The binder covers a surface made largely of loops on a family 2C serine/threonine phosphatase from Malacoplasma. Helices add leucines, a histidine and a tyrosine to this patch, and strands supply a valine and an alanine.

Target sequence: MKIAKSLNEKRIIFNKSDTGFIRKTNEDYAWSGTNSVLDSLLIVSDGVGSYEGSDKASEIVSKVFSKSFLSLEYISIDVKKWFEKNIVRAKMIMKEHIKDNGRHMNMATTLVLALIIKKEVHVFWIGDSRAYLIDKKEATQLTEDHNLLNHLLNLNLTHDEIMKYKKHLHSITNSISASTEMAQKYDYLSIPLKSNNFIFLASDGFYNFCQLNNLFDIISDDTNKEVITDELVSNAITNGSNDNISFSYFGLLKES

Starting design, a helical minibinder of 64 residues: MTEEERKLEAKLEKELKLYGYLINMMEIRYLKFGGSPPEEERLYRMYKRLYAETYREYMRLRNS

The two are predicted to dock like this:
Amino acid sequence: MKIAKSLNEKRIIFNKSDTGFIRKTNEDYAWSGTNSVLDSLLIVSDGVGSYEGSDKASEIVSKVFSKSFLSLEYISIDVKKWFEKNIVRAKMIMKEHIKDNGRHMNMATTLVLALIIKKEVHVFWIGDSRAYLIDKKEATQLTEDHNLLNHLLNLNLTHDEIMKYKKHLHSITNSISASTEMAQKYDYLSIPLKSNNFIFLASDGFYNFCQLNNLFDIISDDTNKEVITDELVSNAITNGSNDNISFSYFGLLKES
Amino acid sequence: MTEEERKLEAKLEKELKLYGYLINMMEIRYLKFGGSPPEEERLYRMYKRLYAETYREYMRLRNS
Repeated sequence: MKIAKSLNEKRIIFNKSDTGFIRKTNEDYAWSGTNSVLDSLLIVSDGVGSYEGSDKASEIVSKVFSKSFLSLEYISIDVKKWFEKNIVRAKMIMKEHIKDNGRHMNMATTLVLALIIKKEVHVFWIGDSRAYLIDKKEATQLTEDHNLLNHLLNLNLTHDEIMKYKKHLHSITNSISASTEMAQKYDYLSIPLKSNNFIFLASDGFYNFCQLNNLFDIISDDTNKEVITDELVSNAITNGSNDNISFSYFGLLKES
Repeated sequence: MTEEERKLEAKLEKELKLYGYLINMMEIRYLKFGGSPPEEERLYRMYKRLYAETYREYMRLRNS
């Protein structure tokens, strides 16, 4: 084990996914992991749909990425090509799952993913699941939701033009589905990995119902991660979350 | 390319983006809610047609 190579730094990595109080099934998926060279991957995926099978979309996508990450050949990675290859693979598996089960509905999911390699954090997203940078002072949203409002704002429409779509402004405009007619659109950014920061991924069942600026001190406690994350879920429910609740996080803390 | 052609190209690109976002949003909504009301289905078909017409015009401009 090469933990001593990170002198004075503690690695914290964890994830939680909970069905929540109201929903009967959990259509979210959360995953976090570290490979043999101490790179890390975080995933949150939020299944989209009212049909049976939307819970499979988030699971399929997340498992394709996590399996690929655990077998990753570190030195030669092109992160965008790696992401795009696994999206294609996930869509193929989703298509086979629909065919094998004789179902007529398409399945879809959001995805937010953080790949932490070579002192860099690579963030990819599709939909309205989010990535945040969390430090002692504040939470900074890294991702821009793929929803109608943001797309209309980026087209420089007037306020009156945007308000024509008022009822749908927060509806997502992008997801991963079994359809393969066009190349999958996604957004990407990278930031340097820094100590005393967390990368925090979340579905909307969590981030709309949490005081994000308080998270640093809460998730910095590595001694009882199950208890701490159960409390985060409980607080989201108490604050009104009616949805599946999922998050995944990673950080390096300097020893004091 | 002339100023007129560049202005038309920018207009067509903006329209393609708008119709595309609306189509995508409506498709995801239909999946989420298990179908569509008749009035939303008519709007969806209209946006699909507008996208196709705009795309053909855009491609004619780029191929000239």

Every structure and binding verdict here is computed, and none has been checked by experiment. Each candidate makes changes to the binder and is compared with the best design so far, initially the starting design.

Binder Tyr21 lies against target His151 and Leu155, and binder Lys32 against target Val48. Is phenylalanine in place of Tyr21, with glutamate in place of Lys32, neutral for binding?

Prediction: No, it is detrimental. No reliable bound arrangement emerges, so the contacts cannot say whether the lost hydroxyl or the reversed charge is responsible.

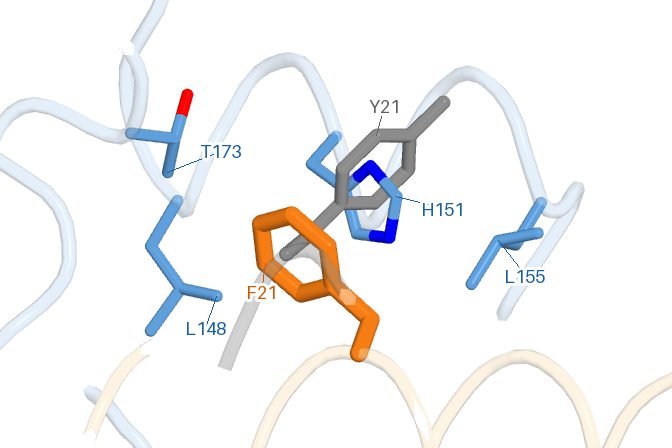
Phenylalanine (orange) in place of Tyr21 (gray), with target Leu148, His151, Leu155 and Thr173 (blue). These views use one predicted model apiece and draw its polar contacts as dashes; the text follows the consensus of the predictions, so the two can differ.

What does glutamate in place of Tyr21, the ring resting on target His151 and Leu155, do to binding?

Prediction: Binding weakens, and the binder's placement is uncertain. A charged carboxylate probably suits this partly nonpolar patch poorly.

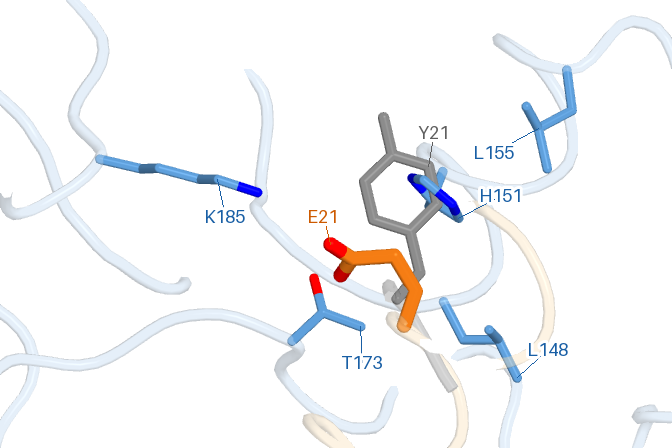
Glutamate in place of Tyr21, with target His151, Leu155, Thr173 and Lys185.

Binder Leu18 meets target Leu155, while binder Asn24 grazes target Thr173. Would skipping tyrosine in place of Leu18, with serine in place of Asn24, mean missing a better binder?

Prediction: No, binding declines. Tyrosine may be too bulky here, but there is no dependable model of the complex, and either change could be responsible.

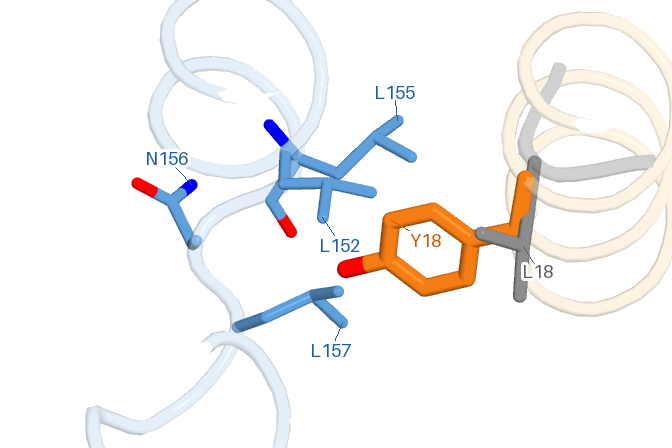
Tyrosine in place of Leu18, overlaid on the earlier design's pose, with target Leu152, Leu155, Asn156 and Leu157.

Binder Arg29 brushes target His168 and Ser171, and binder Leu31 sits against target Asn106, Met107 and Ala108. What is the verdict on alanine in place of Arg29 with isoleucine in place of Leu31?

Prediction: Favorable, with stronger binding, and both changes carry forward. Ile31 keeps leucine's partners and adds target Val48. Ala29 has no lasting contact, and binder Met25 loses target Thr173. Isoleucine's branching may fit better, though the two changes cannot be credited separately.

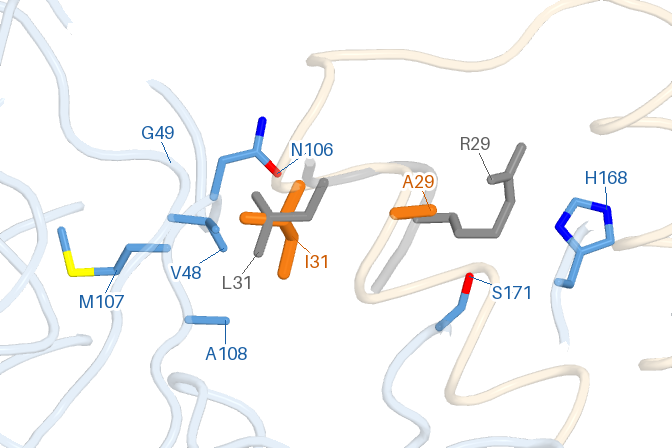
Isoleucine in place of Leu31 and alanine in place of Arg29, with target Val48, Asn106, Met107, Ala108 and His168.

Binder Leu22, in the first helix, nestles against target Leu148 and Tyr165. Is alanine in place of Leu22 a neutral change?

Prediction: No, it is highly detrimental, and the binder cannot be placed with confidence. A lone methyl group probably cannot fill the hydrophobic space that leucine occupies.

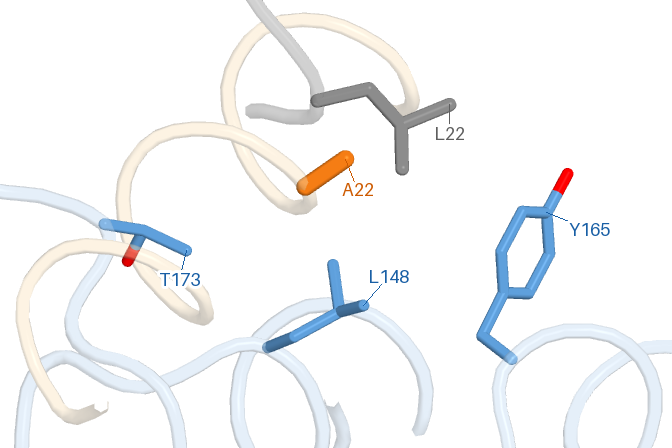
Alanine in place of Leu22, overlaid on the earlier design's pose, with target Leu148, Tyr165 and Thr173.

Binder Met26 has no stable partner on the target. What consequence does tyrosine in place of Met26 have?

Prediction: Binding becomes stronger, and Tyr26 is kept. The ring just reaches target His168 and may offer it a flat surface, though so light a contact explains the gain only partly.

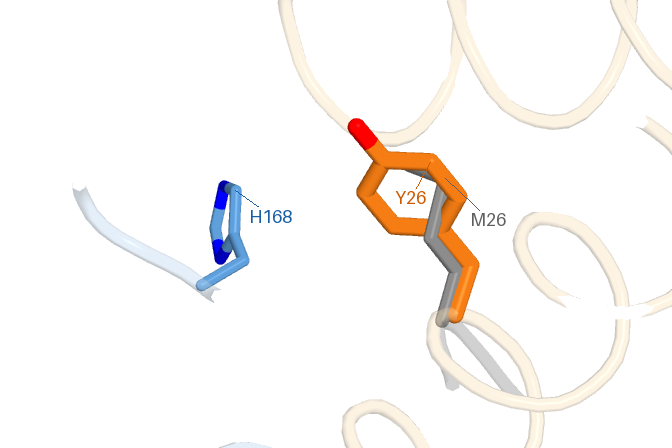
Tyrosine in place of Met26, with target His168.

Neither Ala29 in the binder's first helix nor Met46 in its second holds on to the target. Would passing over arginine in place of Ala29, with lysine in place of Met46, mean missing a better binder?

Prediction: Yes, this candidate binds better, and both changes stay. The restored Arg29 now leans on target His168, while Lys46 makes no steady contact. Arginine's reach may help, as may a more water-friendly second helix, but neither effect is isolated.

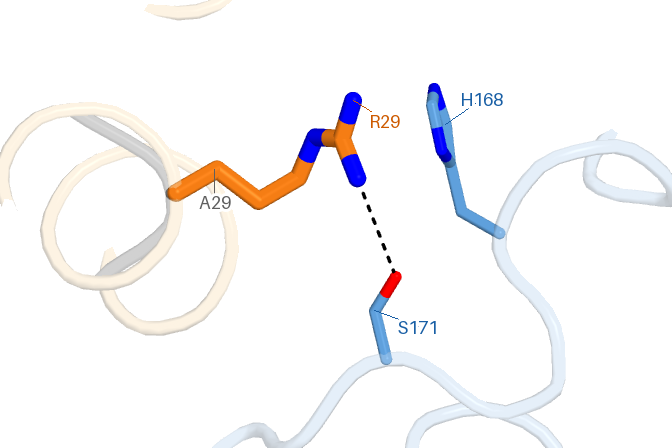
Arginine in place of Ala29, with target His168 and Ser171.

Binder Leu22 touches target Leu148 and Tyr165, and Glu40, in the binder's second helix, skims target His168. What is the verdict on isoleucine in place of Leu22 with leucine in place of Glu40?

Prediction: Unfavorable, with much weaker binding. Ile22 retains only target Tyr165, and neither Leu40 nor binder Arg29 holds target His168. A new hydrogen bond from the backbone of binder Gly34 to target Ser50 apparently fails to compensate. Either change could be at fault.

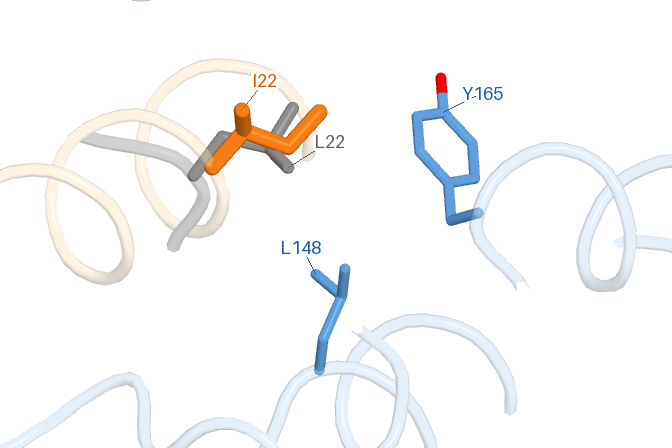
Isoleucine in place of Leu22, with target Leu148 and Tyr165.

Glu9, early in the binder's first helix, makes no regular contact with the target. Is leucine in place of Glu9 neutral?

Prediction: Yes, about neutral, and Glu9 stays. Leucine finds no partner either, presumably because the position lies outside the interface.

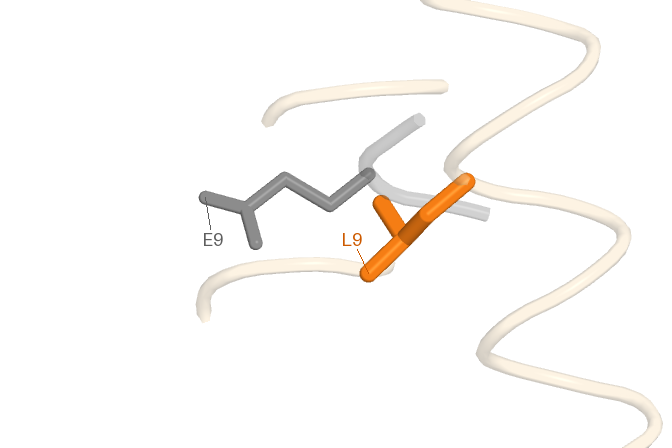
Leucine in place of Glu9, with no target residue near enough to draw.

Binder Leu22 spans target Leu148 and Tyr165, while binder Tyr30 rests on target Arg103 and His104, hydrogen bonding to the latter. How does isoleucine in place of Leu22, with arginine in place of Tyr30, affect binding?

Prediction: Binding is essentially unchanged, and neither change is kept. Ile22 again loses target Leu148, and Arg30 holds neither of tyrosine's partners. Since isoleucine is tolerated here, the earlier large drop probably involves Leu40, alone or in combination.

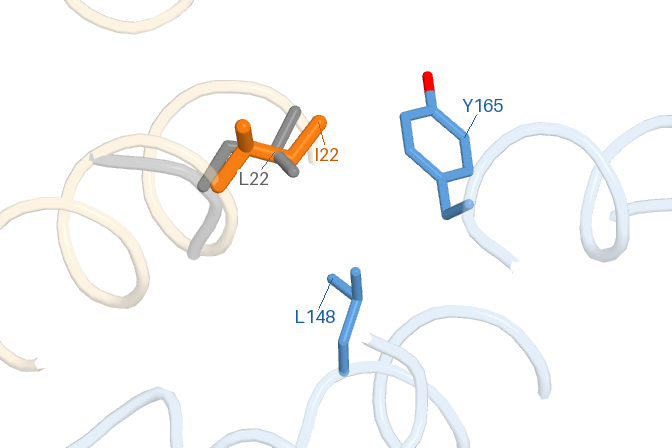
Isoleucine in place of Leu22, beside target Leu148 and Tyr165.

Binder Glu27 makes glancing contact with target Arg103. Would leaving out tryptophan in place of Glu27 mean missing a better binder?

Prediction: No, binding declines. Trp27 only brushes target Asn106, while binder Arg29 loses target His168 and binder Ile31 loses target Ala108. The bulky ring seems to disturb its neighbors while adding little.

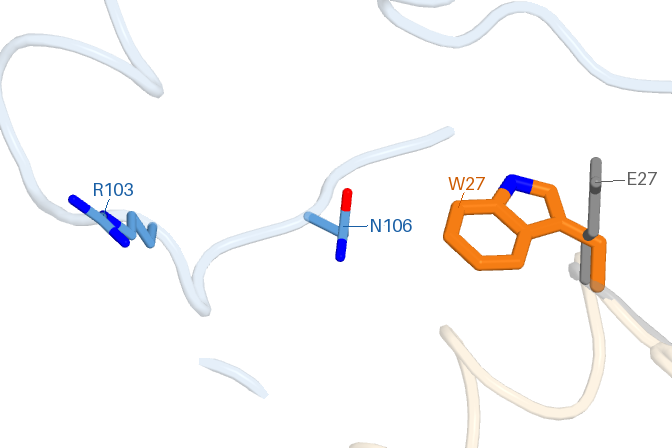
Tryptophan in place of Glu27, with target Arg103 and Asn106.

Binder Tyr30 engages target Arg103 and His104, and binder Glu40 lightly meets target His168. What is the verdict on lysine in place of Tyr30 with aspartate in place of Glu40?

Prediction: Indifferent, with no real change, so the best design so far stands. Neither new residue keeps a target contact. This suggests that the Tyr30 contacts are dispensable and that a shorter acid serves at position 40.

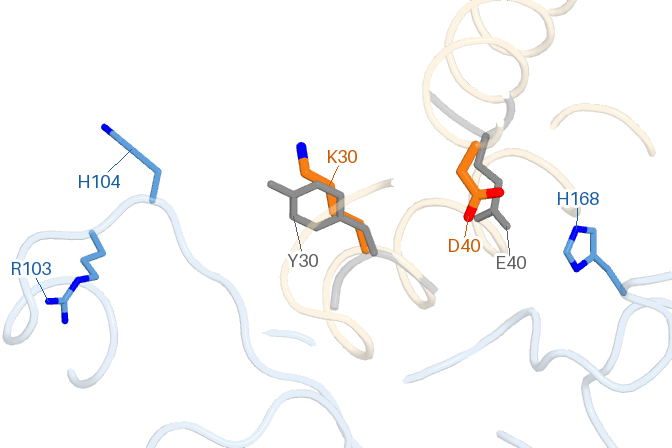
Lysine in place of Tyr30 and aspartate in place of Glu40, with target Arg103, His104 and His168.

Binder Ile28 lies along the target loop of Ile172, Thr173, Asn174 and Ser175. Is tryptophan in place of Ile28 neutral for binding?

Prediction: Yes, roughly, and Ile28 remains. Trp28 keeps target Ile172 and Ser175 and trades the others for target Val48, Ala108 and Thr109, while binder Ile31 loses target Ala108. The gains and losses plausibly cancel.

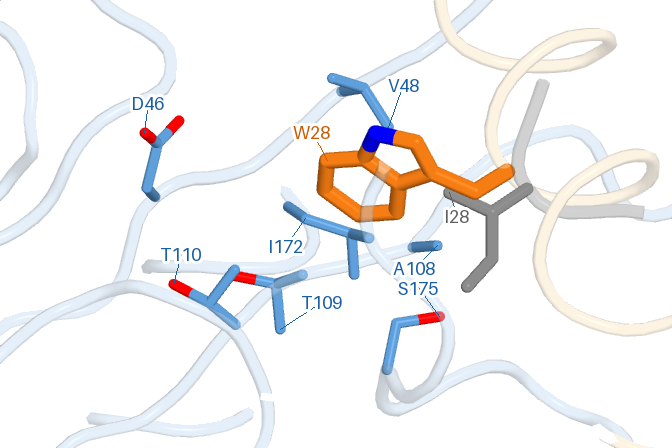
Tryptophan in place of Ile28, with target Val48, Ala108, Thr109, Ile172 and Ser175.

On the binder's second helix, Glu40 grazes target His168 and Tyr47 grazes target Tyr165. What follows from isoleucine in place of Glu40 with asparagine in place of Tyr47?

Prediction: Binding becomes weaker. Ile40 still skims target His168, but binder Arg29 loses that histidine, and Asn47 has no stable partner. As with Leu40, removing the acid may leave Arg29 less well positioned, although losing the Tyr47 ring could also matter.

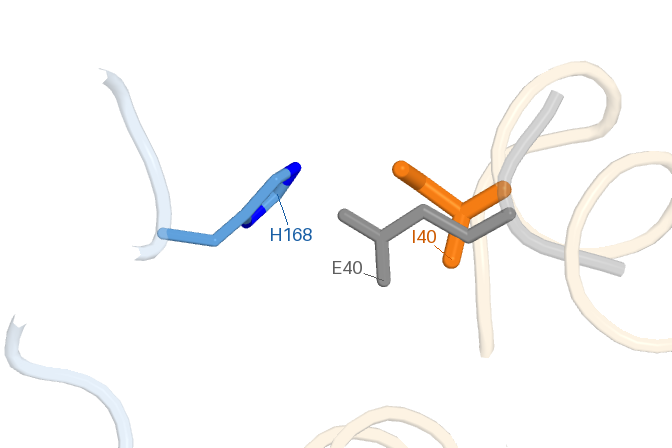
Isoleucine in place of Glu40, with target His168.

Binder Tyr21 covers target His151 and Leu155, and binder Tyr30 meets target Arg103 and His104. Would dropping the candidate with methionine in place of Tyr21 and alanine in place of Tyr30 mean missing a better binder?

Prediction: No, it binds about the same and is set aside. Met21 touches target His151 and Thr173, while Ala30 has no lasting partner. The backbone of binder Lys17 gains a hydrogen bond to target His151, and binder Leu18 gains contact with target Leu155, perhaps offsetting the lost rings.

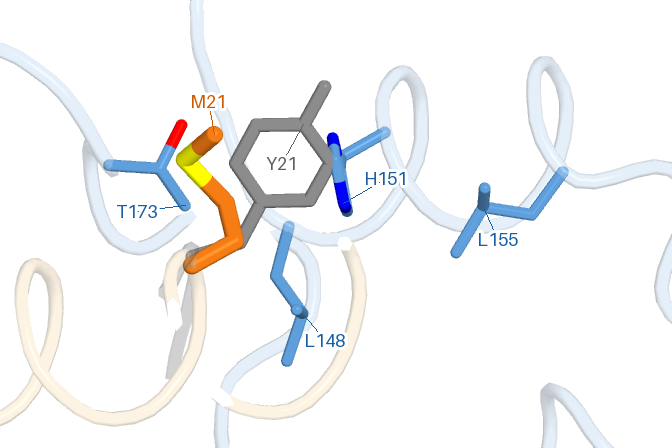
Methionine in place of Tyr21, with target Leu148, His151, Leu155 and Thr173.

Binder Tyr21 thus still faces target His151 and Leu155, and binder Tyr30 faces target Arg103 and His104. What is the verdict on valine in place of Tyr21 with alanine in place of Tyr30?

Prediction: Favorable, with stronger binding, and both changes are adopted. Val21 contacts target His151 and Thr173, and Ala30 again has no steady partner. Only position 21 differs from the preceding candidate, so valine accounts for the advantage over it. Methionine has the same partners, so the reason may be valine's compact, less flexible shape.

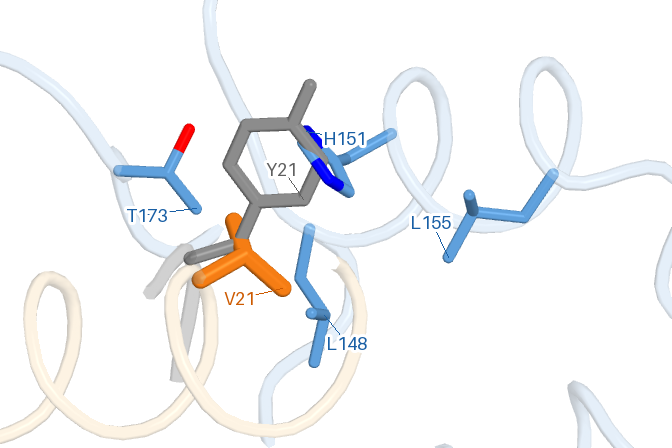
Valine in place of Tyr21, with target Leu148, His151, Leu155 and Thr173.

In the best design so far, binder Tyr26 rests against target His168. Is glutamate in place of Tyr26 a neutral change?

Prediction: No, it is detrimental. Glu26 makes no lasting contact, and binder Arg29 also loses target His168. The ring probably both covers the histidine and supports the arginine.

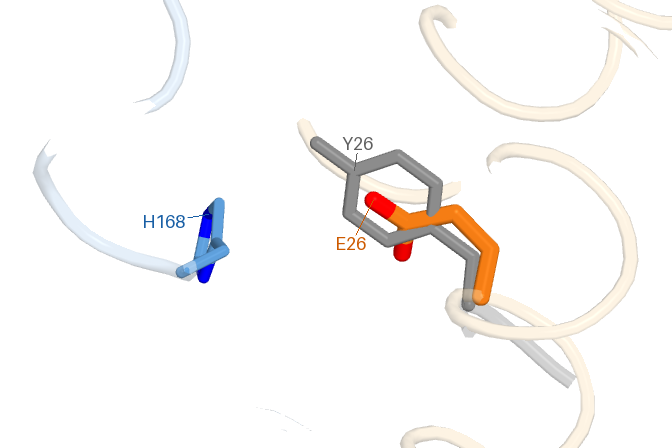
Glutamate in place of Tyr26, with target His168.

The best design overall carries Val21, Tyr26, Ala30, Ile31 and Lys46, with Arg29 as at the start. It has a confidently modelled interface and is predicted to bind far better than the starting design.

Its sequence: MTEEERKLEAKLEKELKLYGVLINMYEIRAIKFGGSPPEEERLYRKYKRLYAETYREYMRLRNS

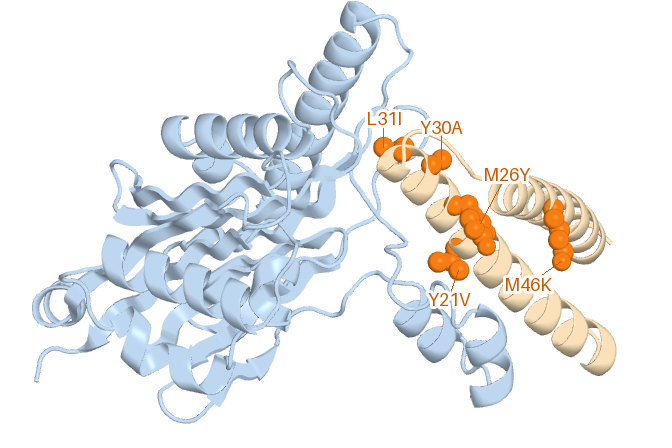
The whole final complex, with the target pale blue, the binder pale orange and side chains that differ from the start as orange spheres.

The predictions favor a binder whose first helix carries the interface, largely through nonpolar side chains. They prefer compact valine at 21 against target His151 and Thr173, and a leucine-sized group at 22 against target Leu148 and Tyr165. Isoleucine at 28 follows the target loop from Ile172 to Ser175, with tryptophan tolerated, and isoleucine at 31 reaches target Val48 and Asn106 to Ala108. Around target His168, the favored arrangement is binder Met25, an aromatic ring at 26 and arginine at 29. Binder Lys14 and Lys17 meet target Leu155 and binder Lys32 meets target Val48, though, like Met25, none is tested alone.

Binder position 30 appears permissive, and leucine at 9 makes little difference. The predictions argue against glutamate at 21 or 26, alanine at 22 and tryptophan at 27. More tentatively, since the evidence comes from paired changes, they favor keeping an acid at 40 over a hydrophobic side chain.